Design review of a minibinder against Can f 2

The starting design is a 72-residue helical minibinder that lays its first helix across strands and loops of Can f 2, a minor dog allergen. All structures and outcomes described here come from computation, and none has been measured in an experiment.

Target sequence: MQLLLLTVGLALICGLQAQEGNHEEPQGGLEELSGRWHSVALASNKSDLIKPWGHFRVFIHSMSAKDGNLHGDILIPQDGQCEKVSLTAFKTATSNKFDLEYWGHNDLYLAEVDPKSYLILYMINQYNDDTSLVAHLMVRDLSRQQDFLPAFESVCEDIGLHKDQIVVLSDDDRCQGSRD

Starting binder sequence: QDIRDYDGGRADVAILEQLAQIAVRAEDPEAEAEKAREKVREVLREKGKSEEYIEKALELLEVVLERAREAQ

Predicted complex (target, then binder):
Amino acid sequence: MQLLLLTVGLALICGLQAQEGNHEEPQGGLEELSGRWHSVALASNKSDLIKPWGHFRVFIHSMSAKDGNLHGDILIPQDGQCEKVSLTAFKTATSNKFDLEYWGHNDLYLAEVDPKSYLILYMINQYNDDTSLVAHLMVRDLSRQQDFLPAFESVCEDIGLHKDQIVVLSDDDRCQGSRD
Amino acid sequence: QDIRDYDGGRADVAILEQLAQIAVRAEDPEAEAEKAREKVREVLREKGKSEEYIEKALELLEVVLERAREAQ
């Protein structure tokens, strides 16, 4: 009974959104980030976070926006398999800044956004008494990934990272074996 | 003790962190935290995890709940 009611509730929400297609969108522009994304590169001042088995060595599958919040499905590699985990980055009073709980607290910033091609974000992570910086380049189309690496290097420089702290991901890194 | 010493895998830790974030933002955070504890027990038992594993996961949930409250 309760599971059925929750399932019906989700379907009604989706139906109401379709029925209300002319209504105001949550947060202008964020809905354009919805859909599939592919991780291209990571950067950090703490290399252990982005090396294999690092806590930020994770890969975007998809995003959506709802009520001004960002919802992301990420792929977390474990034992030759990839676990899909849903995360929510909650809006704050500062536009382009979100709160995310993942391996501690993260101040997440959207640094560069082209909804049709690439997205660069970075996080200031606080894990116990440690503060770390992690940046992430994702793209819509992996065949174009080289096009956006210069922009990623520029953002990394602006936030205090060096290009030697960038790891460019390969197909083996992106949980390729668990893809549909 | 550092909560990241928990030997439960990165995906399980991420799920606990999400449960904590949802609970502290709820209209009744204590009620949601209790629901989260019950959910952790149920799901991990269904996955066949030991009672020792579940006890450590619940300890981690308490730590991440406190962290999320402080971030409010």
């Amino acid at each position: 009974m309760q599971l059925l009611l929750l399932t019906v509730g989700l379907a009604l929400i989706c139906g109401l959104q379709a029925q209300e297609g002319n209504h105001e969108e949550p947060q202008g522009g964020l809905e354009e980030l919805s859909g599939r994304w592919h991780s291209v590169a990571l950067a950090s001042n703490k290399s252990d976070l982005i090396k294999p088995w690092g806590h930020f060595r994770v890969f975007i599958h998809s995003m959506s926006a709802k009520d001004g919040n960002l919802h992301g499905d990420i792929l977390i590699p474990q034992d030759g398999q990839c676990e899909k985990v849903s995360l929510t980055a909650f809006k704050t009073a500062t536009s382009n800044k979100f709160d995310l709980e993942y391996w501690g607290h993260n101040d997440l910033y959207l640094a560069e956004v082209d909804p049709k091609s690439y997205l660069i974000l970075y996080m200031i992570n606080q894990y116990n008494d440690d503060t770390s910086l992690v940046a992430h380049l994702m793209v819509r189309d992996l065949s174009r990934q080289q096009d956006f690496l210069p922009a990623f290097e520029s953002v990394c420089e602006d936030i205090g990272l060096h290009k030697d702290q960038i790891v460019v991901l390969s197909d083996d890194d992106r949980c390729q074996g668990s893809r549909d | 003790q550092d909560i990241r010493d928990y030997d439960g895998g990165r995906a399980d830790v991420a799920i606990l962190e999400q449960l904590a974030q949802i609970a502290v933002r709820a209209e009744d955070p204590e009620a949601e935290a209790e629901k989260a504890r019950e959910k952790v027990r149920e799901v991990l038992r269904e996955k066949g995890k030991s009672e020792e594993y579940i006890e450590k996961a619940l300890e981690l949930l308490e730590v991440v709940l406190e962290r999320a409250r402080e971030a409010q």

At the near end of helix 1, binder R10 lies against target W53, G54, H55 and I76. Binder A11, A14 and I15 follow, meeting target I76 and E83, Y102, and V85 respectively, while binder E17 and Q18 hydrogen bond to the target backbone. At the far end, binder Q21 and R25 rest on target F90, and R25 pairs with target D99. The binder's opening loop and helix 3 add contacts at the edge. Each design is compared with the baseline, the best design up to that point.

The first design combines R4F and R67S. Binder R4, in the opening loop, lies against target W103 and Y127, and R67, in helix 3, hydrogen bonds to target N128. The predicted effect of the pair is that binding gets neither stronger nor weaker. Neither new residue keeps a stable contact, and the binder shifts, bringing its D7 to target Q78 and D79. The arginine contacts may be dispensable, or the new pose may compensate for them. The starting design remains the baseline.

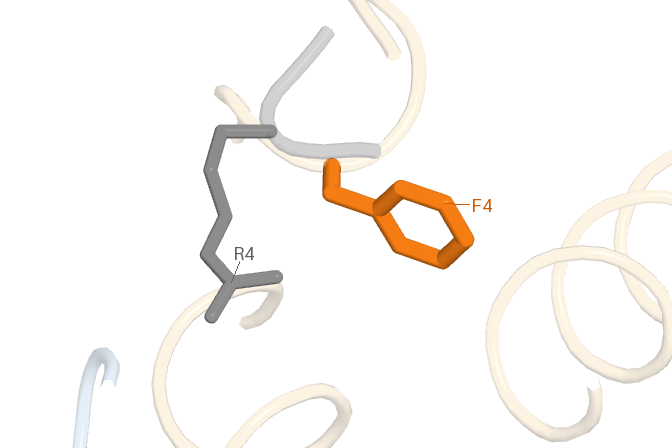
R4F, with the old binder overlaid on the new pose, the old side chain gray and the new one orange; target residues, blue in these close-ups, are too distant to appear. In every panel, a dashed line is a polar contact in that particular model; the discussion ignores those that don't recur across predictions.

A71V enlarges a helix 3 alanine that only grazes target E101 and H105. The predicted result on the target is an improvement. The valine has no lasting target contact, but the pose shifts: the backbone of binder G8 bonds to target Q78, and binder Q18 settles against target T88 while losing its bond to the E101 backbone. Any benefit is probably indirect, perhaps through how the helices sit together. A71V joins the baseline.

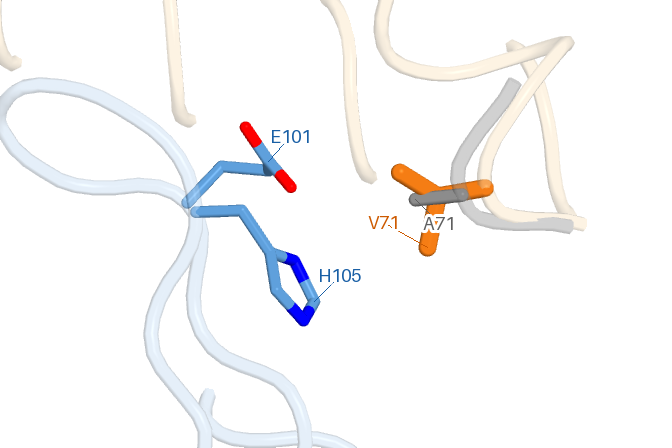
A71V with target E101 and H105.

A68L changes another helix 3 alanine, one with no consistent target contact. Its computed effect on binding is positive. The leucine reaches target E101, and neighboring binder R67 forms a salt bridge with the same glutamate. A plausible reading is that leucine covers the nonpolar stem of E101 while leaving its charged tip available. A68L is carried forward alongside A71V.

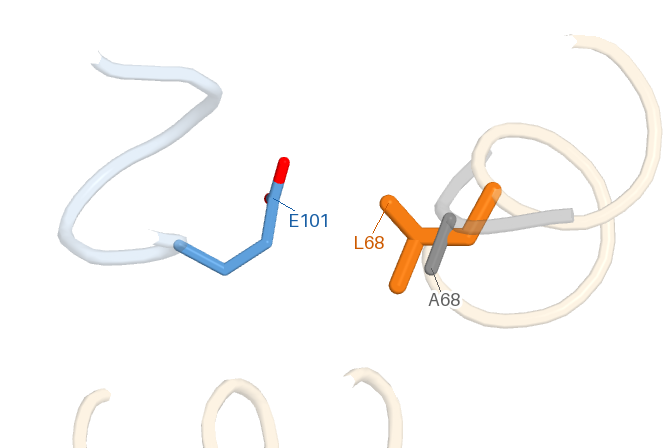
A68L with target E101.

R10K replaces the helix 1 arginine that lies along target W53, H55, I76 and P77 and bonds to the backbone of G54 and P77. With this edit, predicted affinity holds steady. Lysine keeps the backbone bonds and the contacts with H55 and I76, but gives up those against W53 and P77. The broad head of arginine therefore seems unnecessary here. The baseline keeps R10.

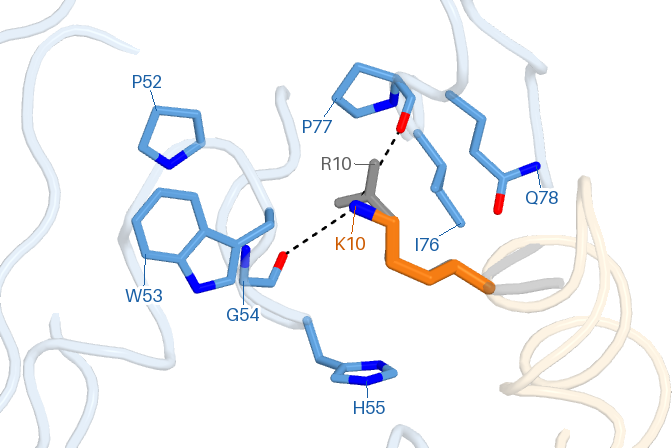
R10K with the target loop from P52 to H55 and with I76, P77 and Q78.

The next design pairs G8N with A14W. Binder G8, in the loop before helix 1, bonds through its backbone to target Q78, and A14 sits against target Y102. The computed verdict is greatly reduced binding. N8 retains the backbone bond, while W14 reaches in among target V58, I74, I76, L87, L100 and Y102. Meanwhile binder R10 leaves target H55, and binder E17 loses its bond to target G104. The added hydrophobic contact looks attractive, but the large ring may disturb the seating of the helix. Neither edit is tested alone, and both are dropped.

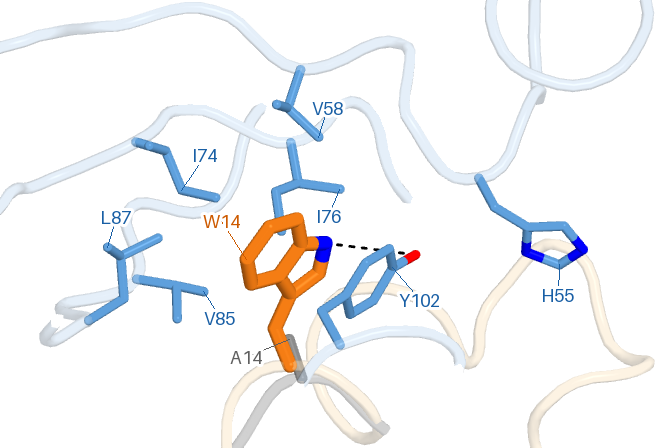
A14W with target residues including V58, I74, I76, L87 and Y102.

Y6F and A11W come together. Binder Y6 is a loop residue with no regular target contact, whereas A11 fits against target I76 and E83 and bonds through its backbone to Q78. This variant is predicted to bind less strongly than the baseline. F6 stays clear of the target. W11 keeps E83 and Q78 and adds a bond to the backbone of target K84, but loses I76. The tryptophan is the likelier cause, since it appears not to fit where alanine does, though the pairing leaves that unproven. Neither edit is kept.

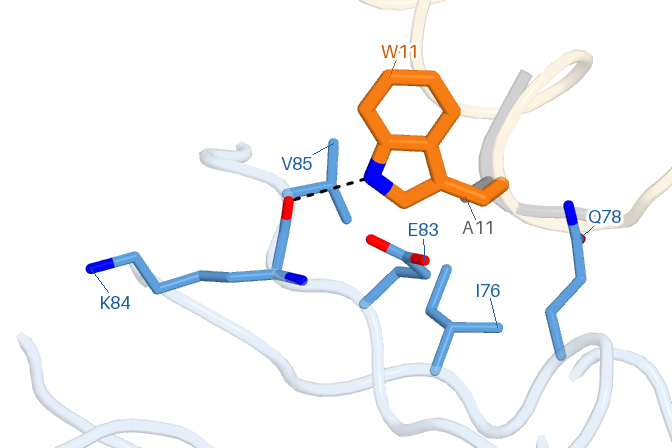
A11W with target I76, Q78, E83, K84 and V85.

I3A and R25Q alter opposite ends of the interface. Binder I3, in the opening loop, has no persistent contact, while R25 rests on target F90 and forms a salt bridge with target D99. The predicted effect is weaker binding. A3 only brushes target Y127, and Q25 still meets F90 but has no charge to pair with D99. Losing that pairing is a reasonable explanation, although I3A may contribute. The baseline is unchanged.

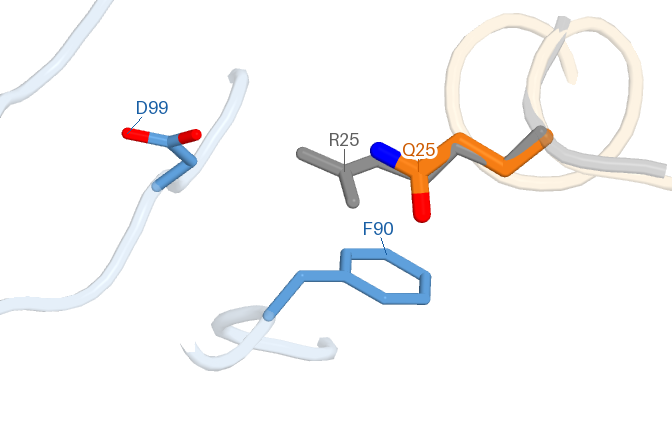
R25Q with target F90 and D99.

Y6E puts an acid in place of the loop tyrosine, which holds no contact with the target. The prediction is a probable wash. E6 makes no stable contact either, and the backbone bond between binder A11 and target Q78 lapses without evident cost. This tolerance adds to the suspicion that A11W drives the earlier loss with Y6F. Y6E is not adopted.

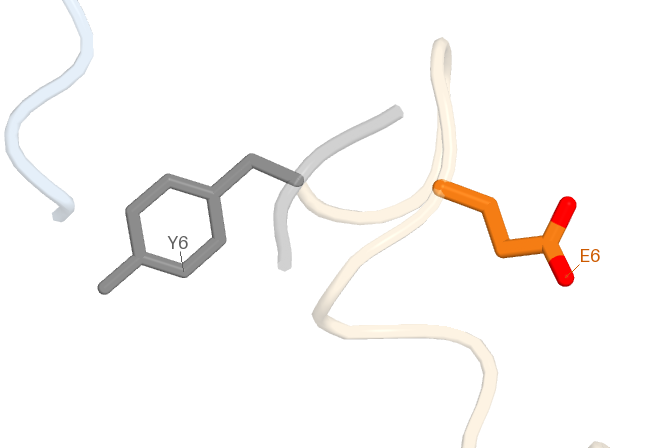
Y6E, with the old binder overlaid on the new pose and no target residue near enough to draw.

R10P is combined with E66K. Binder R10 spans the target's W53 to H55 loop and I76 and P77, while E66 in helix 3 has no lasting contact. The modelled effect on binding is neutral. P10 touches target I76 and Q78 but lacks the arginine's hydrogen bonds, K66 stays free, and binder Q18 gains a bond to target T88. Proline is often tolerated at the start of a helix, which may help here. Unless the edits offset each other, position 10 needs less than its long reach suggests. The baseline stands.

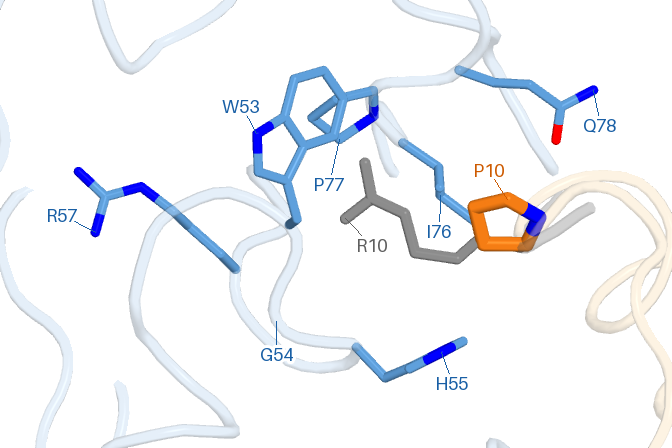
R10P with target residues including W53, G54, H55, I76, P77 and Q78.

V13G removes a helix 1 side chain that only skims target W103. Predicted affinity falls. Glycine makes no stable contact, and a backbone bond to target Q78 passes from binder G8 to R10. These small changes do not explain the loss well. More likely, the flexibility of glycine weakens the helix that carries most of the interface. V13 stays.

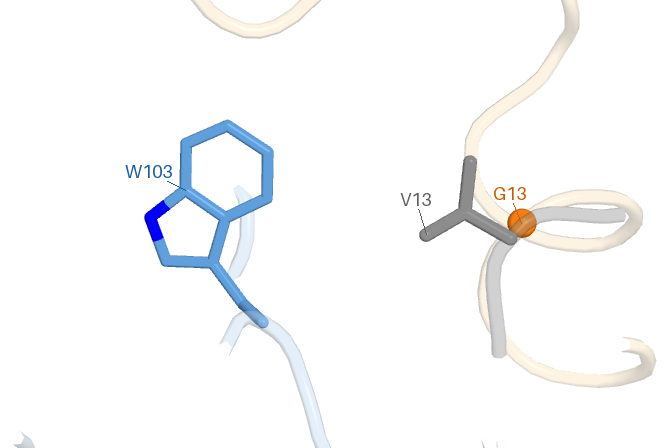
V13G with target W103.

G8T replaces the loop glycine whose backbone bonds to target Q78. The predicted verdict is unchanged binding. T8 loses that bond and forms nothing lasting in its place, so the bond appears optional. This also points toward A14W in the earlier design with G8N, although threonine is an imperfect stand-in for asparagine. The baseline keeps G8.

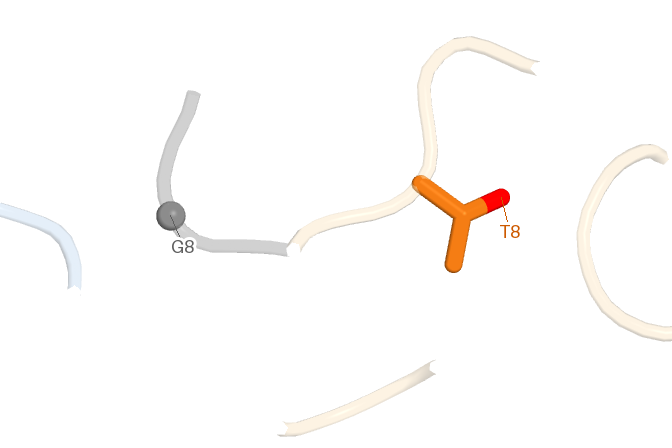
G8T, with the old binder overlaid on the new pose and no target residue within drawing range.

A11V modestly enlarges the alanine that sits against target I76 and E83 and bonds to Q78. The variant is expected to bind far less strongly than the baseline. It cannot be placed reliably on the target, so there are no new contacts to interpret. Size alone is not the explanation, since the design containing A11W loses less. Valine branches right beside the backbone, which may both crowd this close approach and strain the helix, whereas tryptophan can swing its bulk aside. A11 is retained.

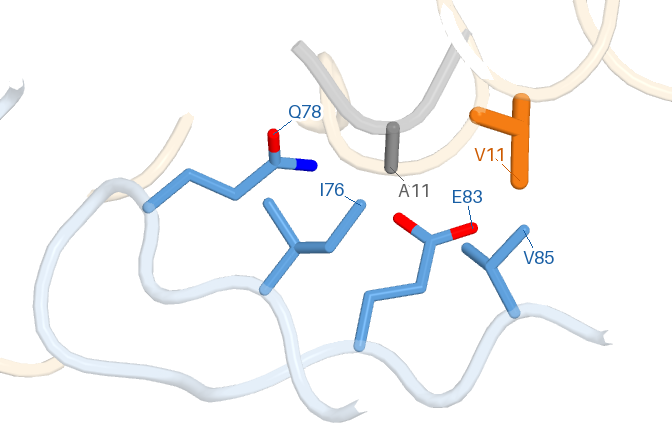
A11V overlaid on the baseline pose, with target I76, Q78, E83 and V85.

L68F puts a ring in place of the helix 3 leucine that lies against target E101. The modelled effect is much weaker binding. F68 still touches E101, but binder R67 loses its salt bridge to that residue, binder E17 loses contact with it, and binder Q21 parts from target L100. The site seems to have room for leucine, which improves on alanine, but not for a rigid ring that unsettles its neighbors. L68 stays.

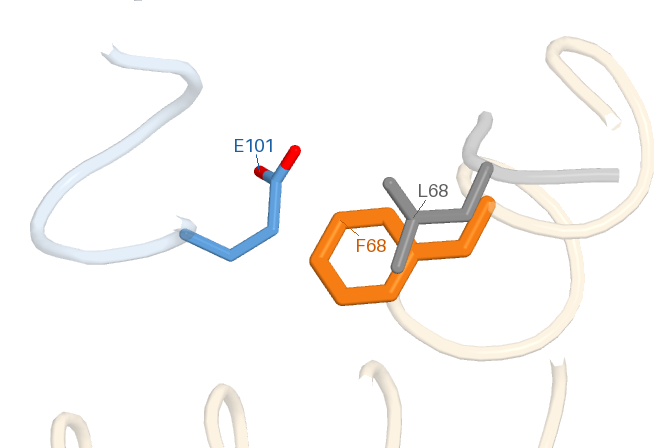
L68F with target E101.

R10K returns, now with Q21K. Binder R10 lies by target W53 to H55, I76 and P77. Binder Q21 touches target F90, L100 and E101 and bonds to the backbone of D99 and E101. The predicted result is an improvement. K21 stays against F90 and E101 and takes over the salt bridge to D99 from binder R25. K10 keeps target G54, H55 and I76, and the binder's opening loop gains contacts with target W103 and Y127. Because R10K alone is neutral on this same baseline, Q21K probably supplies the gain, placing a positive charge between two target acids. Both edits enter the baseline.

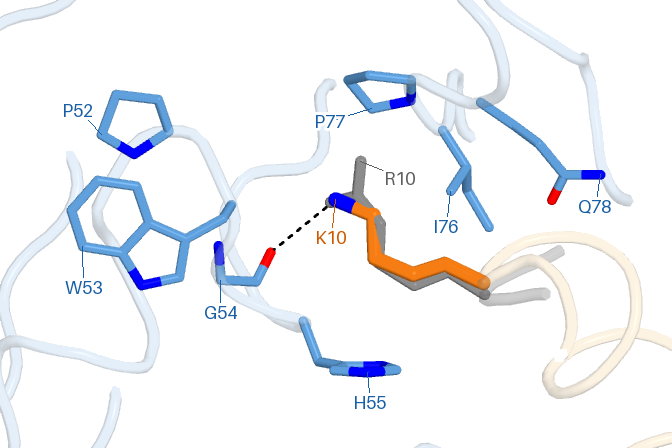
R10K with target P52 to H55 and I76 to Q78.

Q18H is paired with R25Q. Binder Q18 lies against target L87 and T88 and bonds to the T88 backbone, while R25 now touches only target F90. The computed effect on binding is strongly negative, and no dependable pose emerges. Histidine is shorter and stiffer than glutamine and may fail to reach the strand backbone. However, R25Q also appears in an earlier weakened design, so the blame cannot be assigned. Both edits are dropped.

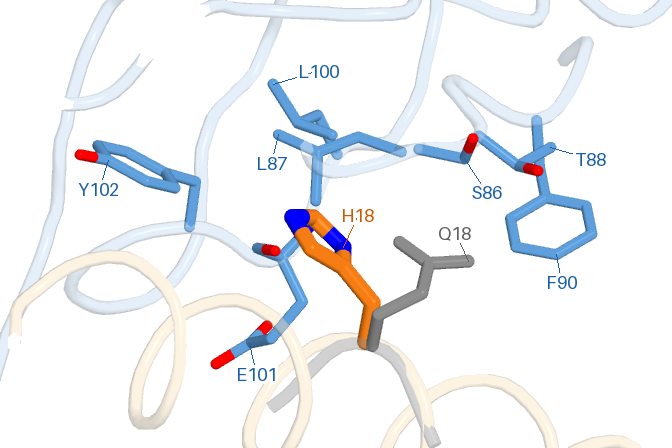
Q18H overlaid on the baseline pose, with target residues including L87, T88, F90, E101 and Y102.

The best design overall carries R10K, Q21K, A68L and A71V. It is predicted to bind far better than the starting design, and its interface is modelled with confidence.

Final binder sequence: QDIRDYDGGKADVAILEQLAKIAVRAEDPEAEAEKAREKVREVLREKGKSEEYIEKALELLEVVLERLREVQ

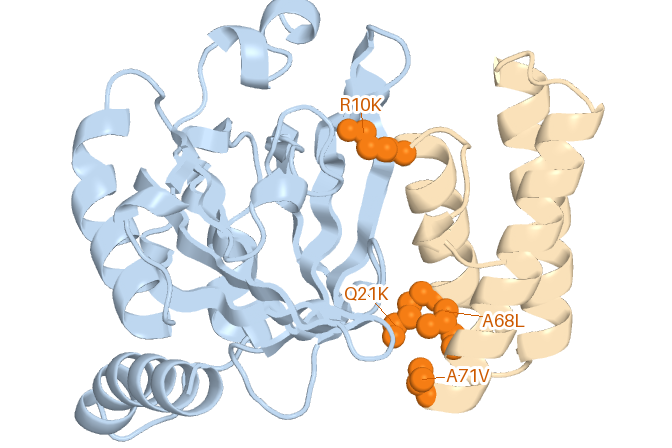
The final complex, with the target pale blue, the binder pale orange and side chains that differ from the start shown as orange spheres.

On this target, the predictions favor an intact helix 1 seated close to the surface. They favor alanine at binder position 11, against target I76 and E83, and less certainly at 14, against target Y102. Binder I15 on target V85 and E17 at the backbone of target W103 and G104 are consistent contacts, though neither is edited. Glutamine at 18, bonding to target T88, is the safer choice, as is arginine at 25 on target F90. The acidic patch of target D99 and E101 appears to want lysine at binder position 21 and leucine at 68, with valine at 71 helping indirectly. Binder positions 6, 8 and 10 offer some freedom. The predictions argue against valine at 11, glycine at 13 and phenylalanine at 68, and, on the evidence of paired edits only, against tryptophan at 11 or 14, histidine at 18 and leaving target D99 without a positive partner.